Side chains at the interface between a minibinder and a YlxP-like protein

The YlxP-like protein from Myxococcota asks a binder to cover a hydrophobic surface while satisfying the polar groups around it. The site is a sheet rich in valine and other nonpolar residues, bordered by arginines on a helix, acidic side chains and a tyrosine-bearing loop that leads toward a strongly acidic tail.

Target sequence: MFVGVLRLTFHIPHARSLKDKRSVTRKFRDRTRARFDVSVAEVDAQDLHQKAVFGVAVVSGDASLCDSVLEQVARSAELQEEAVLTDRATEIITVGDDLYGGASYEEEEDDDGG

Starting minibinder, 74 residues: SGAKYRDYKAWLANLTYFREILIFLIQVGALQLAEEGGKSPKLKSGLAFLKEEKRKVEKKMKEVRAKVAAEAAQ

The two are predicted to dock like this:
């Protein structure tokens, strides 16, 4: 199983208040959530009206599908006229037993003595 | 080979990085779930999975730290 993670950072040069920012950020969030099978939320900079940081997550059995969907989300973010995408970071993570030694590793600490 | 974690410090570093990723994913899912009124079965299911993975990673980190300490003593 694969988890795709995308962090998007926006500069909102004309927002003069959190209300102005919410108008911009809500539009992006709602559109992204409606168009793509992803989780999306503002994860940082909530108290700044000229900056927004979004987290996006997708789960799939296909790593290429995770990458493709997150690329489309990022392109959608670039098409916004009211916000400037200043940074994007993508990570595809394999989630399974072998990542942390796996459930198939049945080794015991000898009774660690607690 | 990956089945041989003979470098417990490297293994601990990988687990630490993965835990940071899980924390981020849980944050995104929890924030979206709250915004949607807490009703999405898909988000709830995904969050439960991620929280269980975080518990597994933290448990493994405790075990690997003990191995690091044991090797340093020898």
């Amino acid at each position: 199983m694969f988890v795709g993670v995308l962090r998007l950072t926006f500069h909102i040069p004309h927002a003069r208040s959190l209300k102005d920012k919410r108008s911009v950020t809500r539009k992006f969030r709602d559109r992204t959530r409606a168009r793509f099978d992803v989780s999306v939320a503002e994860v940082d900079a909530q108290d700044l009206h000229q900056k927004a940081v979004f987290g996006v997550a997708v789960v799939s059995g296909d790593a290429s599908l995770c990458d493709s969907v997150l690329e489309q989300v990022a392109r959608s973010a670039e098409l916004q006229e009211e916000a400037v995408l200043t940074d994007r970071a993508t990570e595809i993570i394999t989630v399974g037993d072998d990542l942390y030694g796996g459930a198939s590793y049945e080794e015991e600490e000898d009774d660690d003595g607690g | 080979s990956g089945a041989k974690y003979r470098d417990y410090k490297a293994w601990l570093a990988n687990l630490t990085y993965f835990r940071e990723i899980l924390i981020f994913l849980i944050q995104v899912g929890a924030l979206q779930l709250a915004e949607e009124g807490g009703k999405s079965p898909k988000l709830k299911s995904g969050l439960a999975f991620l929280k269980e993975e975080k518990r597994k990673v933290e448990k493994k980190m405790k075990e690997v730290r003990a191995k690091v300490a044991a090797e340093a003593a020898q």

In the starting design, the binder's first helix lies across the sheet, while its second helix meets target Met1, Asp37, Val95 and Tyr100. Each variant makes one mutation in the incumbent, the best design so far, and is compared with it. All structures and statements about binding here are predictions from modelled interfaces, not measurements.

1. V57D is predicted to bind more weakly. In the incumbent, binder Val57 on the second helix rests against the target's loop residue Tyr100. With aspartate there, the binder cannot be placed reliably, so its new contacts are unknown. A carboxylate is probably a poor substitute for a nonpolar group beside an aromatic ring, where it would have to give up water.

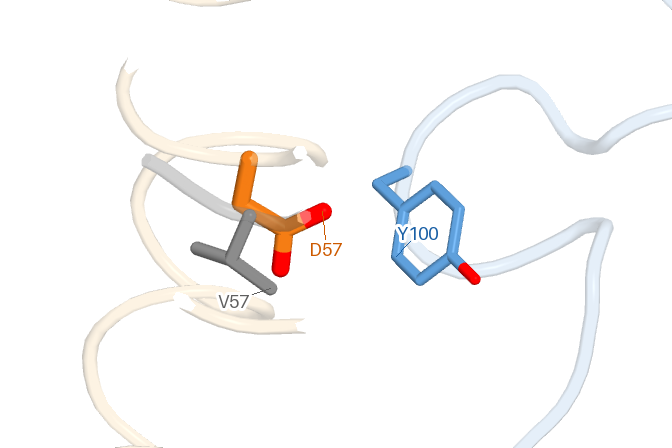
V57D, with the variant laid onto the earlier design's pose, showing the old side chain in gray, the new one in orange and target Tyr100 in blue. Dashes in these pictures mark polar contacts in a single prediction; a bond that most other predictions lack is treated as absent in the text.

2. G29V greatly improves predicted binding. Binder Gly29, in the first helix, has no lasting contact with the target, and valine only grazes target Ser39. Elsewhere, binder Arg6 gains packing against target Tyr105, and binder Tyr17 and Ile21 against target Glu91, while some contacts with target Leu99 and Tyr100 lapse. The new touch seems too light to explain the gain, so replacing a flexible glycine may instead steady the helix. This variant becomes the incumbent.

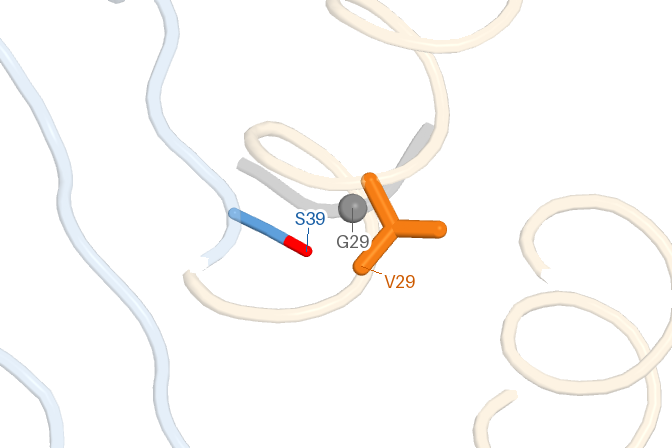
G29V beside target Ser39.

3. F49I is disfavored by the calculation. From the second helix, binder Phe49 lies against target Met1 and Val95, whereas isoleucine holds no persistent contact. The hydrogen bond from binder Glu53 to the backbone of target Gly96 also disappears. Isoleucine is hydrophobic, but its shorter, branched shape apparently cannot span the patch that the ring covers.

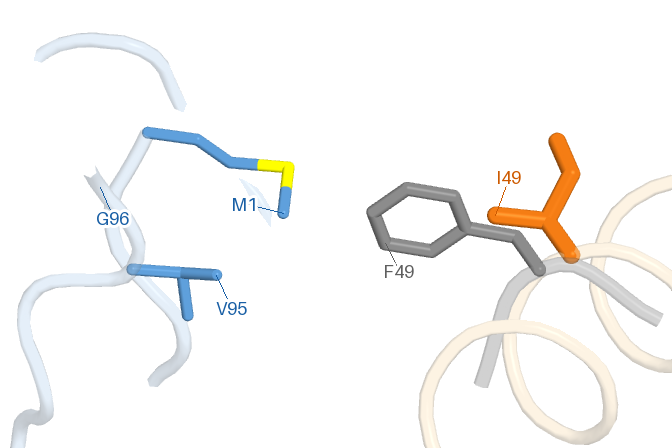
F49I with target Met1, Val95 and Gly96.

4. K4E sharply reduces predicted binding. Neither lysine nor glutamate at this binder loop position engages the target steadily, so direct contacts do not explain the result. Among other rearrangements, binder Arg6 leaves target Tyr105 and binder Trp11 leaves target Gly102. Repulsion between the added negative charge and the target's acidic tail is possible, but remains a conjecture.

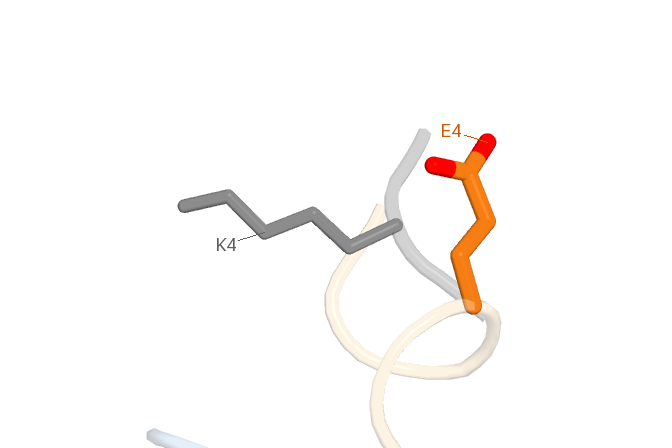
K4E, with the old binder laid onto the new pose and no target residue near enough to draw.

5. E35D leaves predicted binding about the same. Binder Glu35, on the first helix, forms salt bridges with target Arg29 and Arg33, and aspartate preserves them. The long, flexible arginines can probably accommodate an acid that is one methylene shorter, suggesting that exact reach matters little here. The incumbent keeps glutamate.

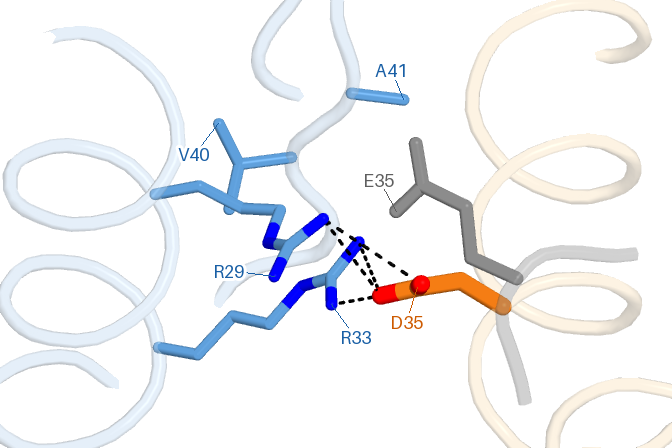
E35D with target Arg29, Arg33, Val40 and Ala41.

6. With F49L, the binder is predicted to bind more weakly. Leucine loses the phenylalanine's contacts with target Met1 and Val95, and binder Glu53 again gives up its bond to the backbone of target Gly96. Since leucine suits a helix well yet fares like isoleucine, the likely common cause is the loss of the ring's reach and broad surface.

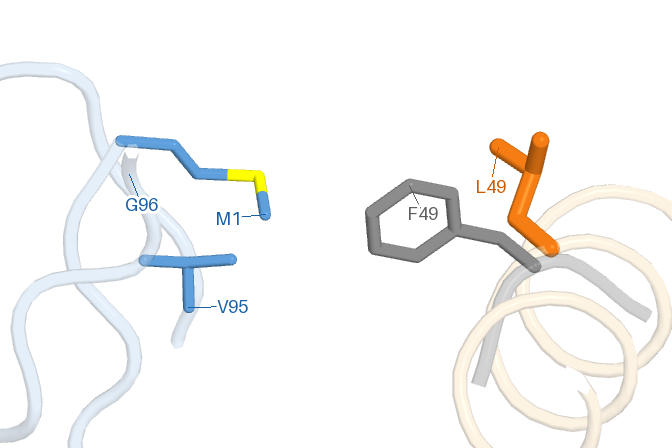
F49L near target Met1, Val95 and Gly96.

7. E53L reduces predicted binding. Binder Glu53, on the second helix, hydrogen-bonds to target Tyr100 and the backbone of target Gly96. Leucine cannot make these bonds and settles against target Leu99 instead. The binder shifts, losing contacts from its Arg6 and Trp11 to target Tyr105 and from its Phe18 to target Tyr100. The glutamate's directional bonds may help position the binder against this loop.

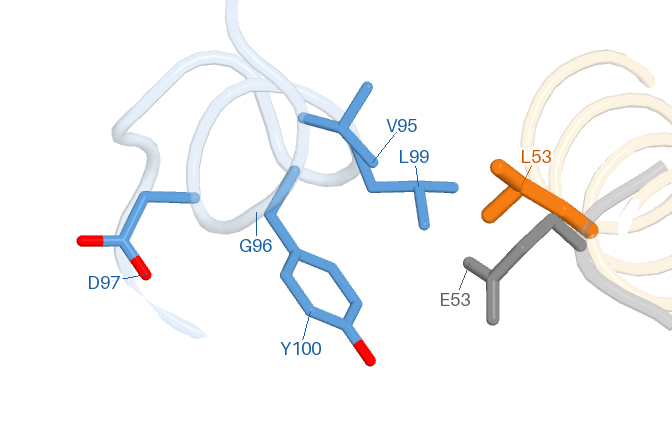
E53L with target Val95, Gly96, Asp97, Leu99 and Tyr100.

8. Y8L makes little difference to predicted binding. Binder Tyr8, early in the first helix, only brushes target Tyr105. Leucine sits against that residue and adds a hydrogen bond through its own backbone, but binder Arg6 loses target Tyr105 and binder Phe24 loses target Leu6. These changes may offset one another, and the mutation is not carried forward.

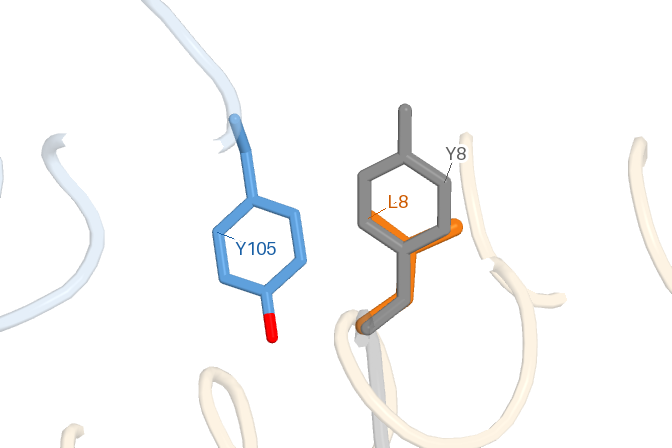
Y8L beside target Tyr105.

9. Q27S is strongly disfavored by the calculation. Binder Gln27, on the first helix, lies along target Val43 and hydrogen-bonds to its backbone. Serine keeps no stable contact, and other packing changes too, with binder Phe49 losing target Val95. A hydroxyl can form hydrogen bonds, but on so short a side chain it probably cannot reach the strand.

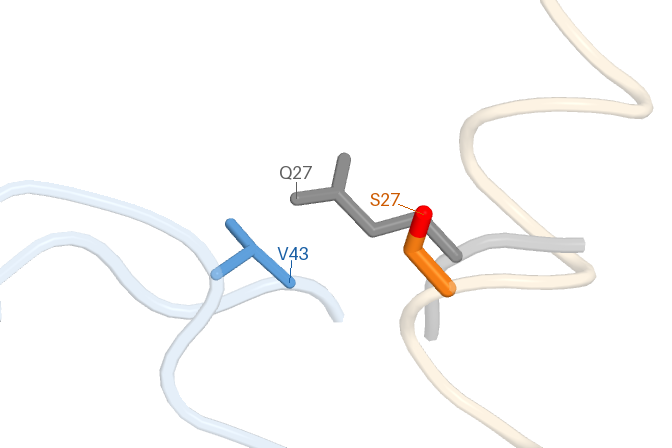
Q27S beside target Val43.

10. After R6K, predicted binding is essentially unchanged. Arginine at this binder loop position leans on target Tyr105, while lysine makes only a glancing contact with target Glu106. The positive charge is conserved, and the arginine's particular contact appears dispensable, as Y8L also suggests. The incumbent stays.

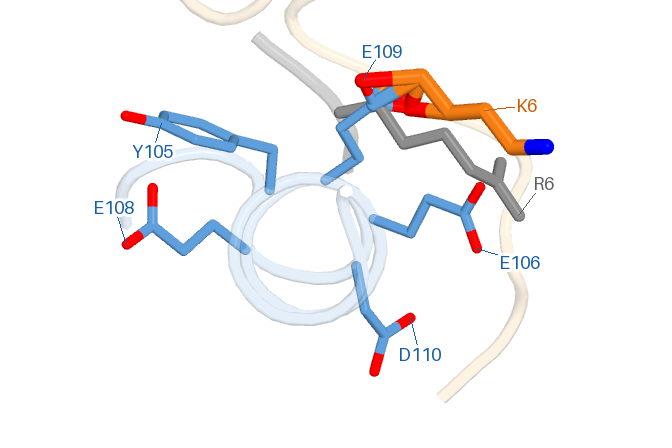
R6K with target Tyr105, Glu106, Glu108, Glu109 and Asp110.

11. L22K is predicted to bind much more weakly. Binder Leu22, on the first helix, has only marginal contact with target Val95, yet the lysine variant yields no dependable model of the complex. A plausible reading is that this position lies in nonpolar surroundings, where a charge disturbs either the interface or the binder's own packing.

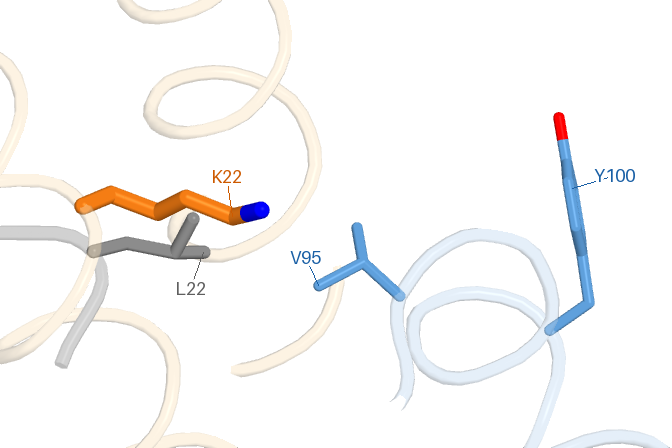
L22K with target Val95 and Tyr100.

12. L31A causes a large drop in predicted binding. Binder Leu31, on the first helix, covers target Ala41 and Val43, while alanine scarcely reaches Ala41. Farther away, binder Trp11 loses its hydrogen bond to the backbone of target Leu99. Shortening the leucine probably uncovers a hydrophobic patch on the strand that helps seat the whole helix.

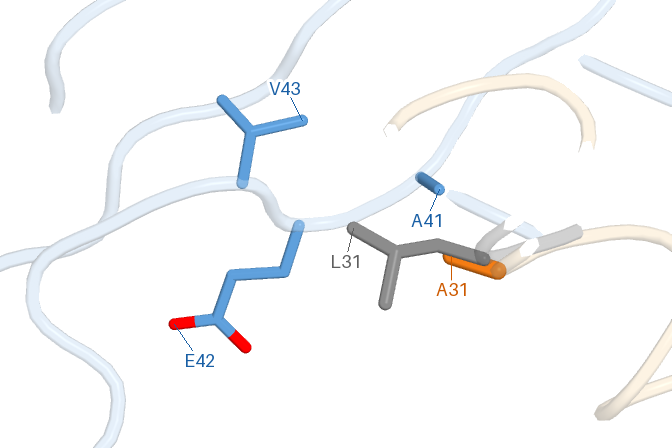
L31A with target Ala41, Glu42 and Val43.

13. K56R is roughly neutral in the calculation. Binder Lys56, on the second helix, just reaches target Asp98, and arginine makes a similarly faint contact with target Tyr100. Exchanging one long, positive side chain for another seems to matter little at such a loosely engaged position. Lysine is retained.

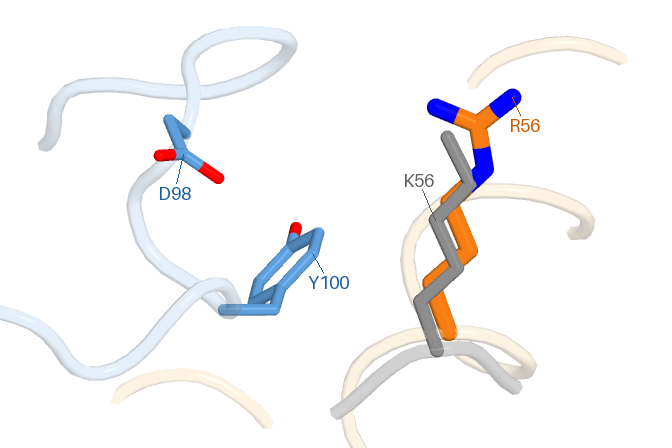
K56R with target Asp98 and Tyr100.

14. For Y17W, predicted binding is reduced. Binder Tyr17, on the first helix, rests against target Glu91 and hydrogen-bonds to it. Tryptophan keeps the packing and extends it to target Ile93, but the hydrogen bond is gone, as are those from binder Trp11 and Glu53 to the target loop's backbone. The extra ring surface apparently does not repay the loss of a well-placed hydroxyl.

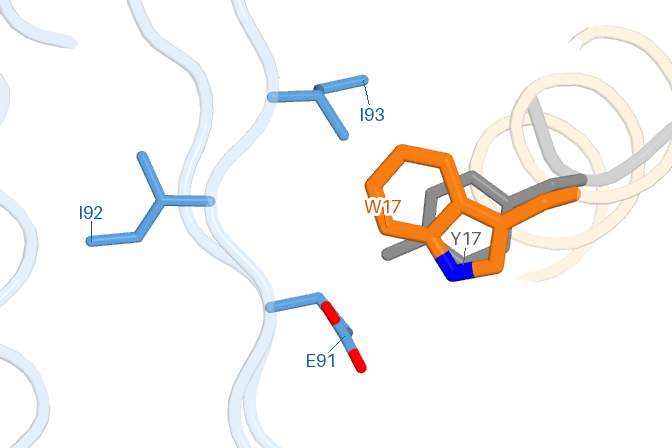
Y17W with target Glu91, Ile92 and Ile93.

15. Q27Y greatly reduces predicted binding. It removes the binder glutamine that bonds to the backbone of target Val43, and the resulting pose is too uncertain to describe. Tyrosine has length and a polar tip, but its rigid ring probably cannot present that tip where the amide sits.

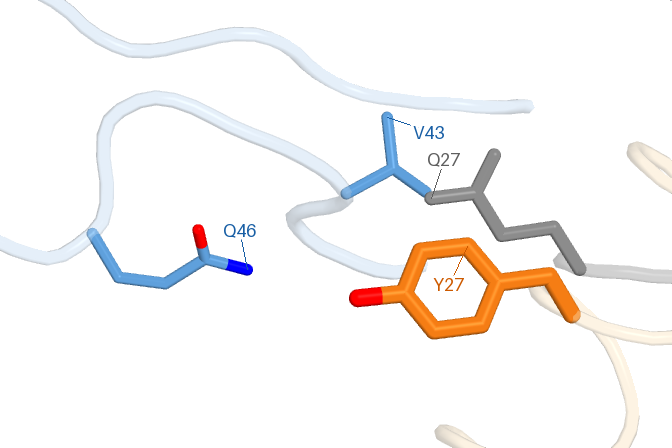
Q27Y with target Val43 and Gln46.

16. Q27M is predicted to bind far more weakly. No trustworthy pose emerges, so whether methionine lies against target Val43 is unknown. It resembles glutamine in size and flexibility but lacks the amide. Together with serine and tyrosine, it suggests that binder position 27 needs a hydrogen-bonding group at just the distance glutamine provides.

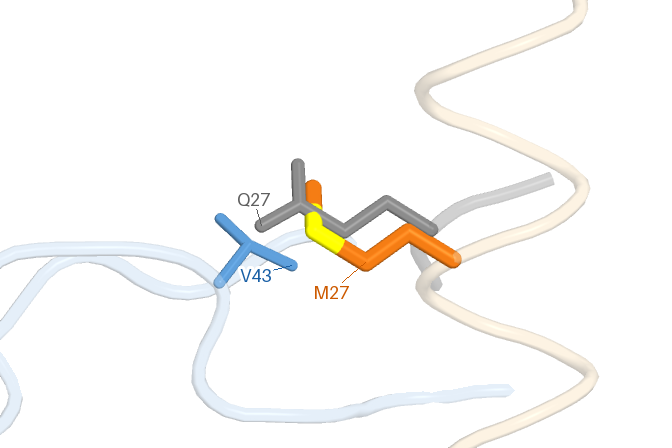
Q27M beside target Val43.

17. L22V is disfavored by the calculation. The binder leucine's light touch on target Val95 disappears, while binder Ile21 loses target Val5 and binder Phe18 loses target Tyr100. Valine is shorter and less suited to a helix, and either property could unsettle its neighbors. The penalty is milder than for lysine, consistent with a preference for nonpolar side chains here.

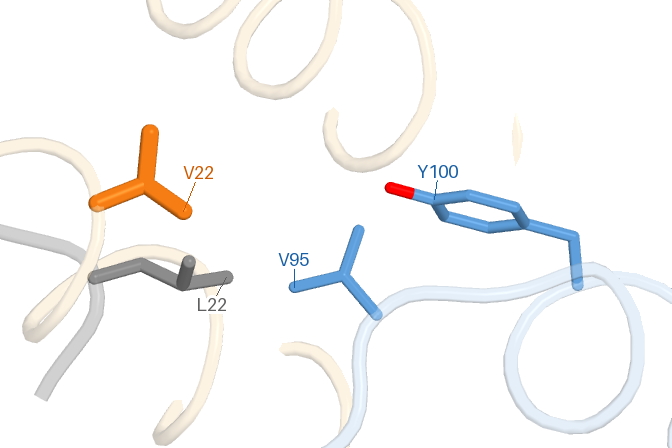
L22V with target Val95 and Tyr100.

18. L25A is predicted to bind much more tightly. Binder Leu25, on the first helix, presses against target Val3, Val5 and Ala57, which alanine only skims. New packing appears around it, however: binder Tyr17 and Leu22 meet target Ile93, and binder Val28 meets target Val56. The leucine may prop the helix away from the sheet, so that a smaller residue lets its neighbors settle closer. This variant becomes the incumbent.

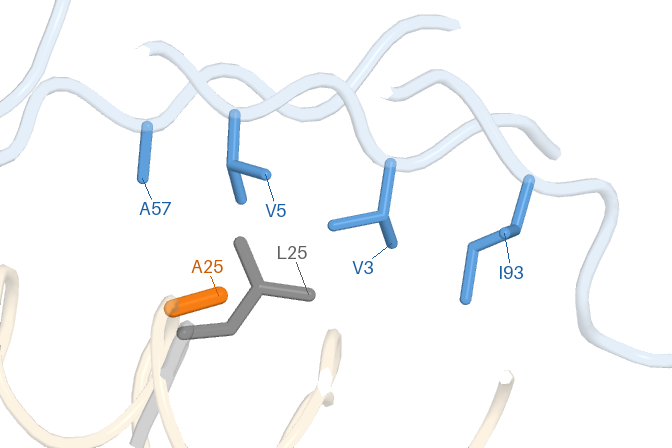
L25A with target Val3, Val5, Ala57 and Ile93.

19. L22M leaves predicted binding about level with the new incumbent. Binder Leu22 now rests against target Ile93, and methionine keeps that contact while also reaching target Val95. A flexible nonpolar chain appears to be an adequate substitute, although lysine and valine are compared only in a design without L25A. The incumbent keeps leucine.

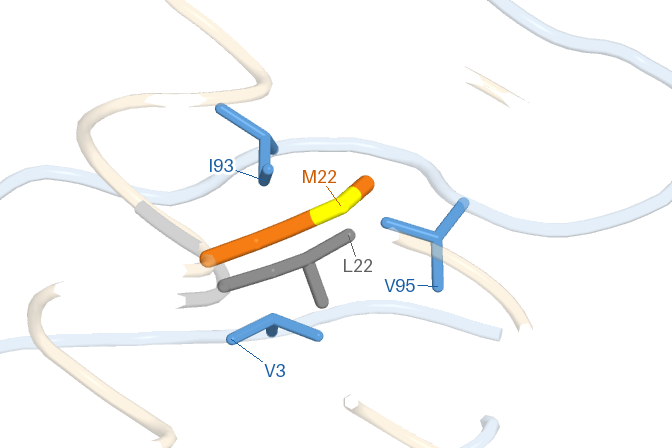
L22M with target Val3, Ile93 and Val95.

The best design overall carries G29V and L25A. It is predicted to bind much more tightly than the start, and its interface is modelled with confidence.

Final sequence: SGAKYRDYKAWLANLTYFREILIFAIQVVALQLAEEGGKSPKLKSGLAFLKEEKRKVEKKMKEVRAKVAAEAAQ

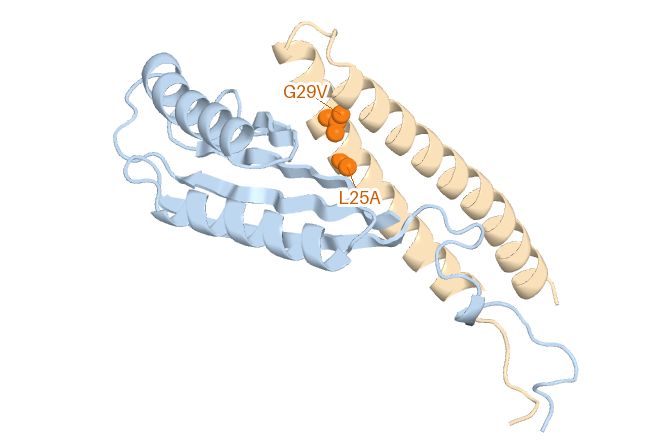
The whole final complex, with the target in pale blue, the binder in pale orange and the side chains from G29V and L25A as orange spheres.

Against this target, the predictions favor a first helix whose nonpolar face fits the sheet closely. Binder Phe18, Ile21, Phe24 and Val28 supply much of that face in the model, though no variant tests them. Preferred size depends on position: alanine over leucine at binder position 25, leucine over alanine at 31, valine over glycine at 29, and leucine or methionine at 22. On the second helix, the predictions favor the phenylalanine ring at 49 and nonpolar valine over aspartate at 57.

Around this core, they favor specific hydrogen bonds: binder Gln27 to the backbone of target Val43, binder Tyr17 to target Glu91, and binder Glu53 to target Gly96 and Tyr100. Either acid at binder position 35 pairs with target Arg29 and Arg33, and lysine and arginine serve about equally at binder positions 6 and 56. The calculation argues against trading those hydrogen bonds for hydrophobic bulk, shortening the binder's side chains at 22, 27, 31 or 49, and placing lysine at 22 or an acid at 4 or 57.